# Tuning a minibinder against a DUF2513 protein

The target is a bacterial DUF2513 domain-containing protein.

Target sequence: MKINQDYLKSLLNTFLESERPFAEIDDFQKMGLKIDDRFLFHMQILEDQKIIERFDKEQDIGLGYSIAGSGVFQWIGTPLRLTANGHEFTDALNKTEVWEFIKTEFKDASVGTLCRVGKEMLGAFAKKQIKKYLEE

Starting minibinder sequence: GRRRKRYRVTFLIPPGFKPYVIVEAEDPDDGLDPDVLRRPGVRRLAPGVYIMPLRVFEEVKDRLDYTEVR

Predicted starting complex, target first:
């Protein structure tokens, strides 16, 4: 299964739409996202990249799913959050200029590559230069 | 006196993808020269913030007073 960039953006924005410091399965469903193999695939990659994590810092059931011996999985509502890295990535994807550039020039890029590129582009919008070691 | 335009540049060279350079003016009111802006692939992302293909940057870098970031 390949990364879908539009899906990824919608998935990440669900975290921003939550008024709580976390999101649960119901929050994704309210946004119109099915809890299916596409959801599982993107959520696992986001966790692997440290873009999302458990809000409660527990690791007993990971993101809150289990796989039965038949291969059927079941979601349990664990609280999930964007990491600081995840917030920066999501903010970058919500900048139109960044988003349009990524869709054109970084089609089929990994989530890790998209995150790096998006954050570098977002960081360039700041007026101040962060160069402690080069400042005179 | 008239201030010299200064830039910071960030290289985006992810493996397997066309390399780019982000060029950010230290003063957001400073823009790139129009002949640089007209080069293929040069885009303005925000006031004073540009992105261009690496090959374009290499052609124009001697005309820019810049420091490399990251």
């Amino acid at each position: 299964m390949k990364i879908n960039q539009d899906y990824l953006k919608s998935l990440l924005n669900t975290f921003l739409e939550s008024e709580r410091p976390f999101a649960e399965i119901d929050d994704f469903q309210k946004m119109g996202l099915k809890i299916d193999d596409r959801f599982l695939f993107h959520m696992q990659i986001l966790e692997d990249q440290k873009i999302i994590e458990r809000f409660d810092k527990e690791q007993d059931i990971g993101l809150g799913y289990s796989i039965a011996g038949s291969g059927v999985f079941q979601w349990i509502g664990t609280p999930l959050r964007l990491t600081a890295n995840g917030h920066e990535f999501t903010d970058a994807l919500n900048k139109t200029e960044v988003w349009e550039f990524i869709k054109t020039e970084f089609k089929d890029a990994s989530v890790g590559t998209l995150c790096r590129v998006g954050k570098e582009m977002l960081g360039a919008f700041a007026k101040k230069q962060i160069k402690k070691y080069l400042e005179e | 006196g008239r201030r010299r335009k200064r830039y910071r540049v960030t290289f985006l060279i992810p493996p397997g993808f066309k390399p780019y350079v982000i060029v950010e003016a230290e003063d957001p009111d400073d823009g790139l020269d129009p002949d640089v802006l007209r080069r293929p692939g040069v885009r303005r992302l925000a006031p004073g913030v540009y992105i261009m293909p690496l090959r374009v940057f290499e052609e124009v870098k001697d005309r820019l007073d810049y420091t490399e970031v990251r």

All structures and binding changes described here are computational predictions, not experimental observations.

## 1. Positions 8 and 68

The first design changes binder arginine 8 to aspartate and glutamate 68 to tyrosine, on the first and fifth strands. The starting binder has no reliable placement on the target, so neither has known contacts. Predicted affinity holds about level, the placement stays uncertain, and the start remains the parent sequence.

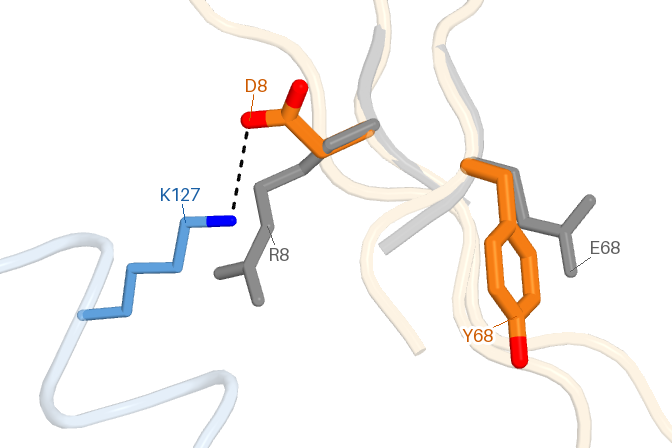
Arginine 8 to aspartate and glutamate 68 to tyrosine, with target Lys127 and the old binder overlaid on the new pose (old side chains gray, new ones orange, target residues blue). Throughout, dashed lines are the polar contacts of just the one model drawn; some don't hold up in repeat predictions, and the text doesn't count them.

## 2. Positions 17 and 43

Next come phenylalanine 17 to serine, in a binder loop, and arginine 43 to phenylalanine, on the third strand, both without established partners. Predicted affinity decreases. Losing an aromatic ring or a positive charge might matter, but there is no dependable complex to check.

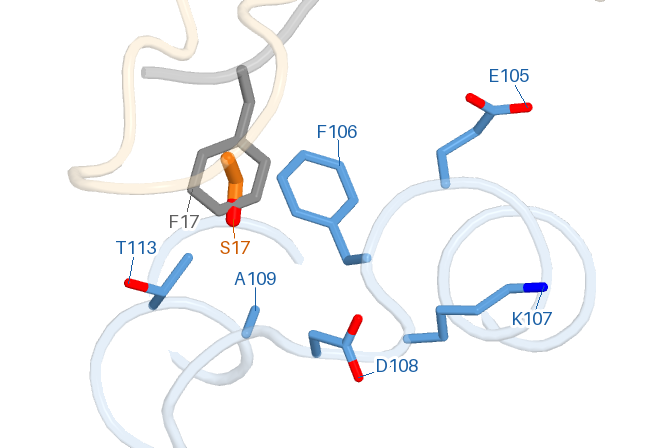
Phenylalanine 17 to serine, with target residues including Glu105, Phe106 and Ala109.

## 3. Positions 46 and 51

On the binder's third and fourth strands, where contacts are also unknown, this design changes alanine 46 to valine and isoleucine 51 to threonine. The result is a decrease in predicted affinity. Valine adds bulk and threonine adds polarity, but the binder remains unplaced and the cause is unclear.

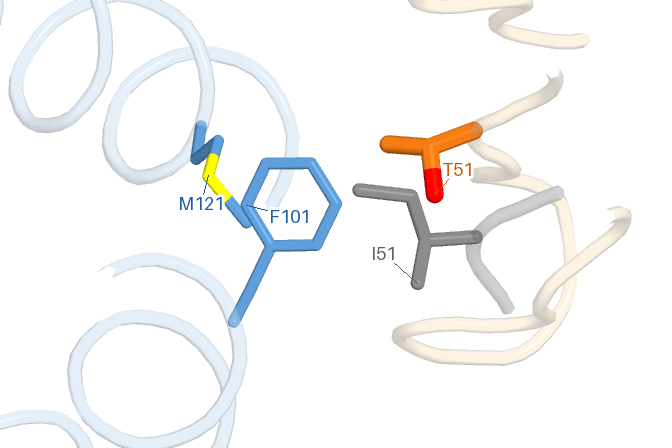
Isoleucine 51 to threonine, with target Phe101 and Met121.

## 4. Positions 17 and 68

Phenylalanine 17 to tyrosine adds a hydroxyl to the binder, while glutamate 68 to arginine reverses a charge. Neither old residue has a defined partner. Predicted affinity is essentially unchanged, and no convincing pose emerges.

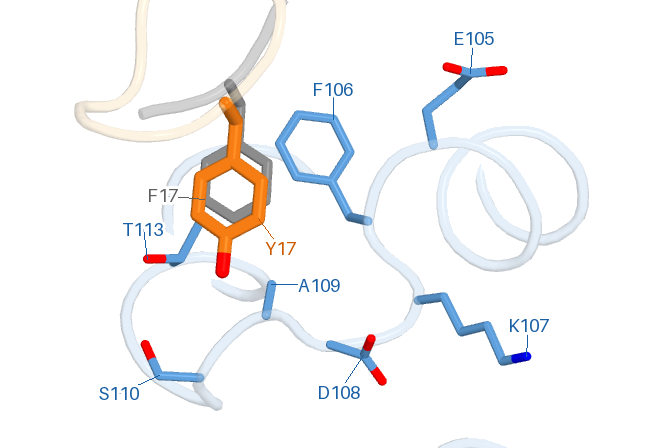
Phenylalanine 17 to tyrosine, with target Glu105 through Ser110 and Thr113.

## 5. Positions 46 and 51

Alanine 46 to valine returns, now with isoleucine 51 to tyrosine, in the same unplaced binder. Predicted affinity decreases, with no trustworthy contacts to explain why. Designs 3 and 5 share Val46, so neither loss can be pinned on position 51.

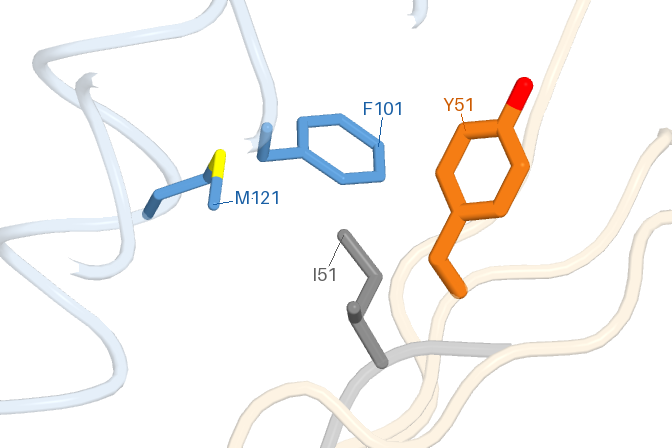
Isoleucine 51 to tyrosine, with target Phe101 and Met121.

## 6. Positions 24 and 43

Two charged binder residues with undetermined contacts turn hydrophobic: glutamate 24 to leucine, on the second strand, and arginine 43 to phenylalanine. There is no appreciable change in predicted affinity. The docking is unresolved, and the start is still the parent sequence.

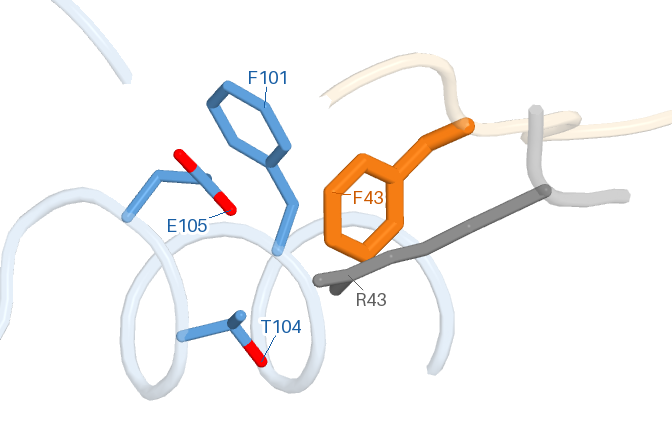
Arginine 43 to phenylalanine, with target Phe101, Thr104 and Glu105.

## 7. Positions 14 and 49

This design changes proline 14 to valine, in a binder loop, and valine 49 to leucine, on the fourth strand. Neither old residue has assignable contacts. Predicted affinity increases greatly, and this becomes the parent sequence.

The binder now has a well-defined pose, with its Val14 against target Phe106 and its Leu49 against Ala124 and Phe125 on a target helix. Leucine reaches farther than valine and plausibly covers that hydrophobic patch better. Removing proline also frees the loop backbone, which may help it fit. The replacements arrive together, so their shares of the gain are unknown.

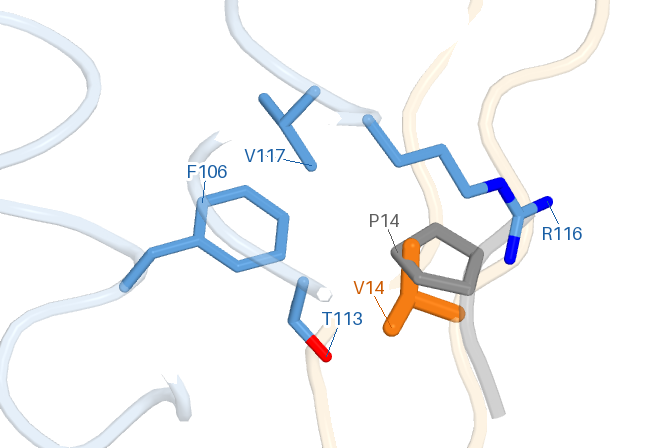
Proline 14 to valine, with target Phe106, Thr113, Arg116 and Val117.

## 8. Positions 26 and 28

One binder loop takes glutamate 26 to valine and proline 28 to leucine. In the parent sequence, Glu26 makes a backbone hydrogen bond to target Lys131, and Pro28 grazes target Lys128. Predicted affinity stays about the same, and neither replacement is kept.

Val26 only brushes target Lys131 and Glu135, and Leu28 still just reaches Lys128. Both probably bury too little surface to matter.

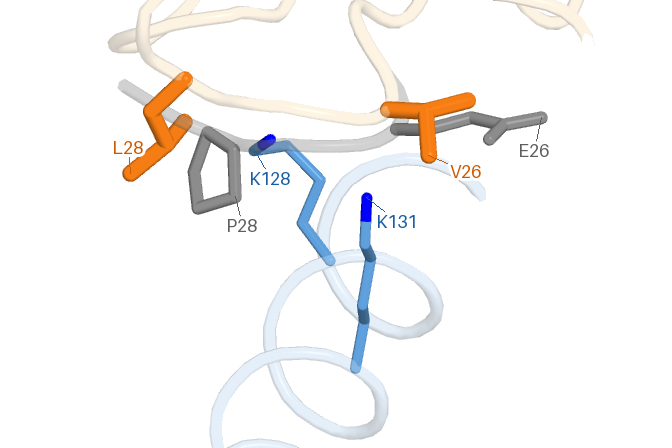
Glutamate 26 to valine and proline 28 to leucine, with target Lys128 and Lys131.

## 9. Positions 8 and 24

Here the binder replacements are arginine 8 to glutamate and glutamate 24 to leucine. Arg8 sits near target Lys131, another positive charge, while Glu24 lightly touches target Ala124, Lys127 and Lys128. A large increase in predicted affinity makes this the new parent sequence.

Glu8 forms salt bridges with target Lys127 and Lys131, and Leu24 lies against Lys127, Lys128 and Lys131. Lysine has a charged tip on a hydrocarbon stem, and the pair likely suits both parts. The gain comes even though binder Glu26 loses its hydrogen bond and binder Asp27 now sits near the like-charged target Glu135.

Leu24 and an acidic residue 8 appear separately in designs 6 and 1 without a gain, perhaps because they help only once the binder is seated.

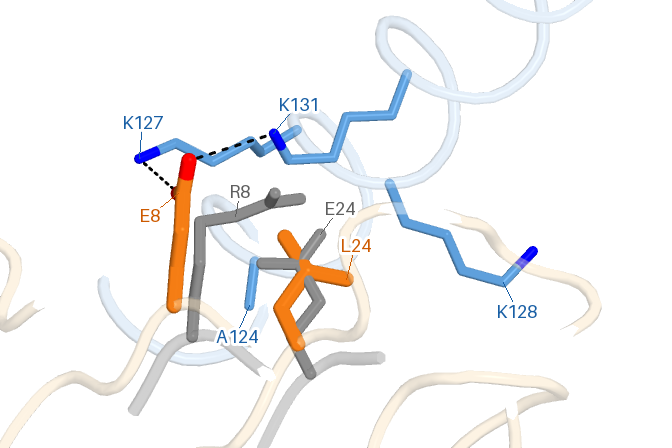
Glutamate 24 to leucine and arginine 8 to glutamate, with target Ala124, Lys127, Lys128 and Lys131.

## 10. Positions 27 and 33

Two binder loop residues change, aspartate 27 to asparagine and aspartate 33 to glutamate. Asp27 lies near target Glu135, while Asp33 has no lasting contact. Predicted affinity hardly moves, so the parent sequence stands.

Asn27 removes the like-charge pairing and skims Glu135, and Glu33 finds no partner. Any repulsion at this edge was probably weak.

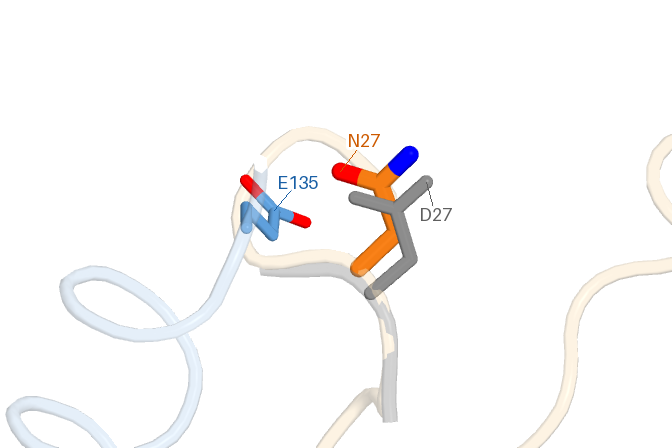
Aspartate 27 to asparagine, with target Glu135.

## 11. Positions 29 and 31

Aspartate 29 to asparagine and glycine 31 to serine alter binder loop positions that do not consistently touch the target. The design roughly matches the parent sequence in predicted affinity and is not adopted.

Neither new residue engages the target. Binder Pro28 gains a contact with target Lys132, apparently too minor to register.

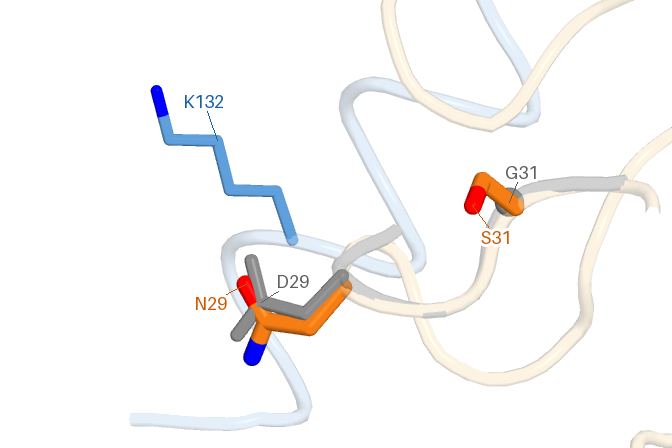
Aspartate 29 to asparagine and glycine 31 to serine, with target Lys132.

## 12. Positions 20 and 49

This design changes binder tyrosine 20 to methionine and leucine 49 to glutamate. Tyr20, on the second strand, rests on target Phe101 and Glu105 and hydrogen bonds to the latter. Leu49 covers target Ala124 and Phe125. Predicted affinity decreases sharply, and the pair is discarded.

The binder can no longer be placed reliably. Methionine lacks tyrosine's ring and hydroxyl, and glutamate would bring a charge to a nonpolar patch. Either could be responsible.

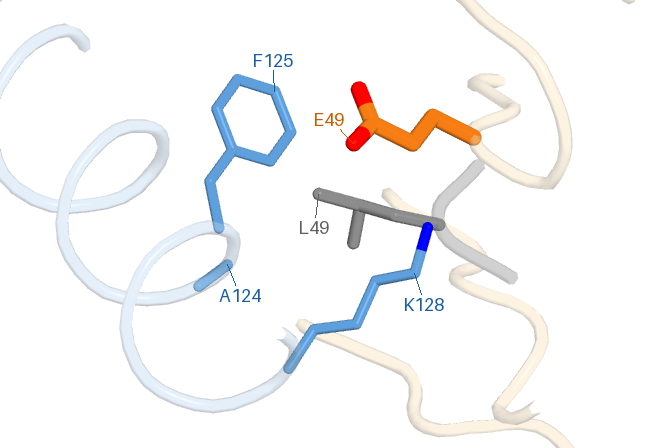
Leucine 49 to glutamate, with target Ala124, Phe125 and Lys128.

## 13. Positions 45 and 49

Binder leucine 45 to tyrosine is paired with leucine 49 to valine, the starting residue. From the third strand, Leu45 contacts target Glu97, Met121 and Phe125, beside Leu49's patch of Ala124 and Phe125. The decrease in predicted affinity is large, and both leucines stay.

Tyr45 keeps Glu97 and Met121, while Val49 meets target Lys128, so neither covers Phe125. Elsewhere, binder Leu24 trades target Lys131 for Ala124, and binder Arg43 leaves target Phe101. Uncovering Phe125 is a likely cost, which a new backbone hydrogen bond from binder Ala25 to Lys128 seems unable to offset.

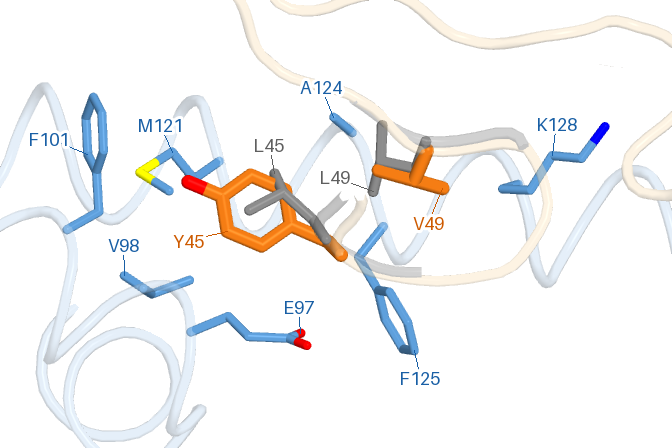
Leucine 45 to tyrosine and leucine 49 to valine, with target residues including Glu97, Met121, Phe125 and Lys128.

## 14. Positions 12 and 14

Two binder side chains grow: leucine 12 to tryptophan and valine 14 to methionine. Leu12, on the first strand, sits against target Val117 and Glu120, and Val14 against Phe106. Predicted affinity decreases steeply, leaving the parent sequence in place.

Trp12 contacts target Glu120 and Met121, and Met14 reaches Phe106, Arg116 and Val117. Binder Lys18 even gains a salt bridge with target Glu105. However, binder Ile13 loses its backbone hydrogen bond to Arg116, and binder Ile22 moves from Glu120 and Met121 to target Ala124. The added bulk may disrupt a fit worth more than the new contacts.

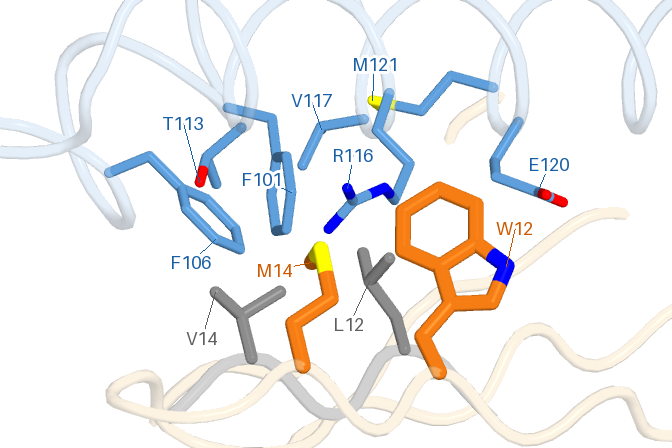
Leucine 12 to tryptophan and valine 14 to methionine, with target residues including Phe106, Arg116, Val117, Glu120 and Met121.

## 15. Positions 22 and 47

The replacements are isoleucine 22 to lysine, on the binder's second strand, and proline 47 to valine, in a loop. Ile22 nestles against target Glu120 and Met121, while Pro47 grazes Lys128. This design shows a large decrease in predicted affinity and is set aside.

Lys22 still touches Met121 and hydrogen bonds to the Glu120 backbone, and Val47 brushes target Phe125 and Gln129. Meanwhile, binder Ile13, Leu24 and Leu45 lose their respective contacts with target Arg116, Lys131 and Phe125. Partly burying a charge is a plausible cost, though losing proline could also loosen the loop.

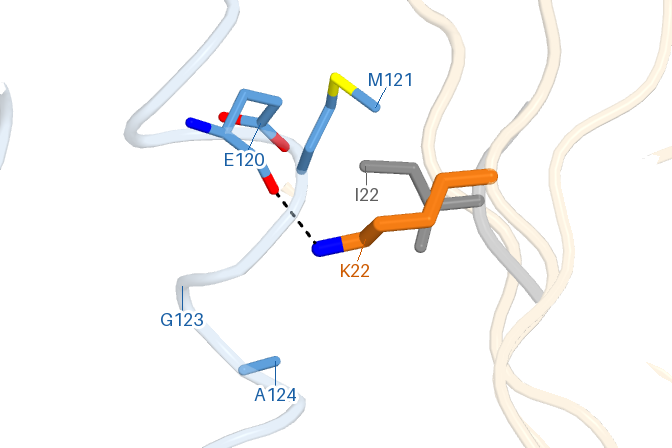
Isoleucine 22 to lysine, with target Glu120, Met121, Gly123 and Ala124.

## 16. Positions 26 and 49

Glutamate 26 to arginine and leucine 49 to lysine make the binder more positive. Glu26 has only glancing contact with target Lys131 and Glu135, whereas Leu49 sits on Ala124 and Phe125. Relative to the parent sequence, which is retained, predicted affinity decreases greatly.

The pose shifts. Arg26 hydrogen bonds to target Ile130, backbone to backbone, and Lys49 bonds to the Phe125 backbone while lying against Phe125 and Gln129. Target Lys131 loses both its salt bridge with binder Glu8 and its contact with binder Leu24. Extra positive charge probably suits this lysine-rich helix poorly.

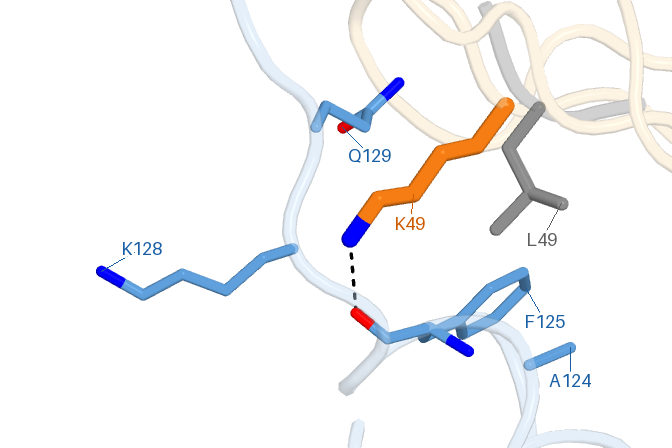
Leucine 49 to lysine, with target Ala124, Phe125, Lys128 and Gln129.

## 17. Positions 2 and 45

This design changes binder arginine 2 to tyrosine and leucine 45 to lysine. Arg2, near the chain's start, has no stable partner, while Leu45 touches target Glu97, Met121 and Phe125. Predicted affinity decreases by a wide margin, and neither replacement is kept.

Tyr2 also lacks a partner. Lys45 leaves Met121 and Phe125 for target Phe101 and a hydrogen bond to the Glu97 backbone. Binder Val14 and Arg43 gain packing against target Thr113 and Glu105, respectively, but binder Leu24 loses target Lys131. Lost hydrophobic contact at position 45 is the likeliest explanation, though it is not tested alone.

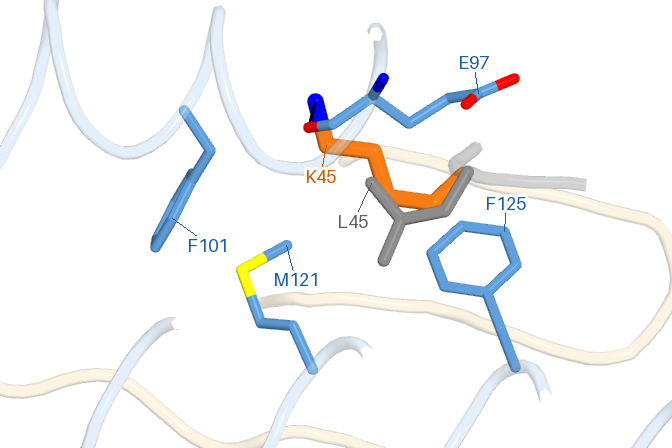
Leucine 45 to lysine, with target Glu97, Phe101, Met121 and Phe125.

## What the predictions favor

Design 9 has the best predicted affinity, far above the start. It carries arginine 8 to glutamate, proline 14 to valine, glutamate 24 to leucine and valine 49 to leucine.

Final sequence: GRRRKRYEVTFLIVPGFKPYVIVLAEDPDDGLDPDVLRRPGVRRLAPGLYIMPLRVFEEVKDRLDYTEVR

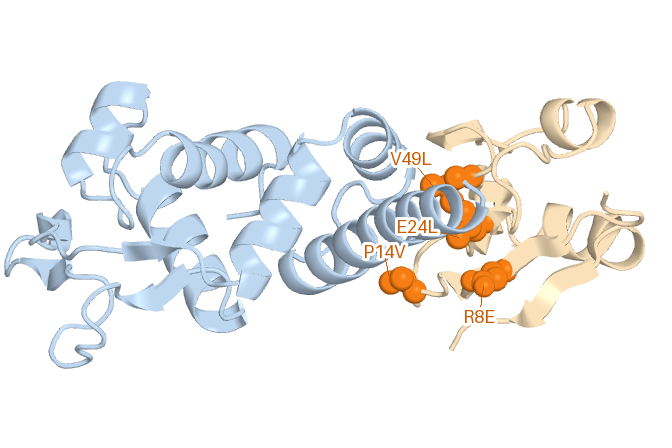
The final complex, with the target pale blue, the binder pale orange and side chains that differ from the start as orange spheres.

The predictions favor medium-sized hydrophobic side chains on the binder strands facing the target's helices. Binder Leu12, Ile22, Leu45, Leu49 and Ile51 together cover target Phe101, Val117, Met121, Ala124 and Phe125. Nearby, binder Val14 and Phe17 meet target Phe106, and the binder's Ile13 backbone bonds to target Arg116.

Around this core, the favored residues complement the target's charged side chains. Binder Glu8 pairs with target Lys127 and Lys131 while binder Leu24 lies along them, and binder Tyr20 and Arg43 offer target Glu105 a hydrogen bond and a salt bridge.

Because replacements come in pairs, the warnings are inferences: avoid charge at binder positions 22, 45 and 49, extra bulk at 12, 14 and 45, a shorter side chain at 49, and loss of Tyr20. The replacements tried in the binder loop from 26 to 33 make little difference. Predicted affinity appears to depend on a closely fitted hydrophobic center, with a negative charge placed to meet the target's lysines.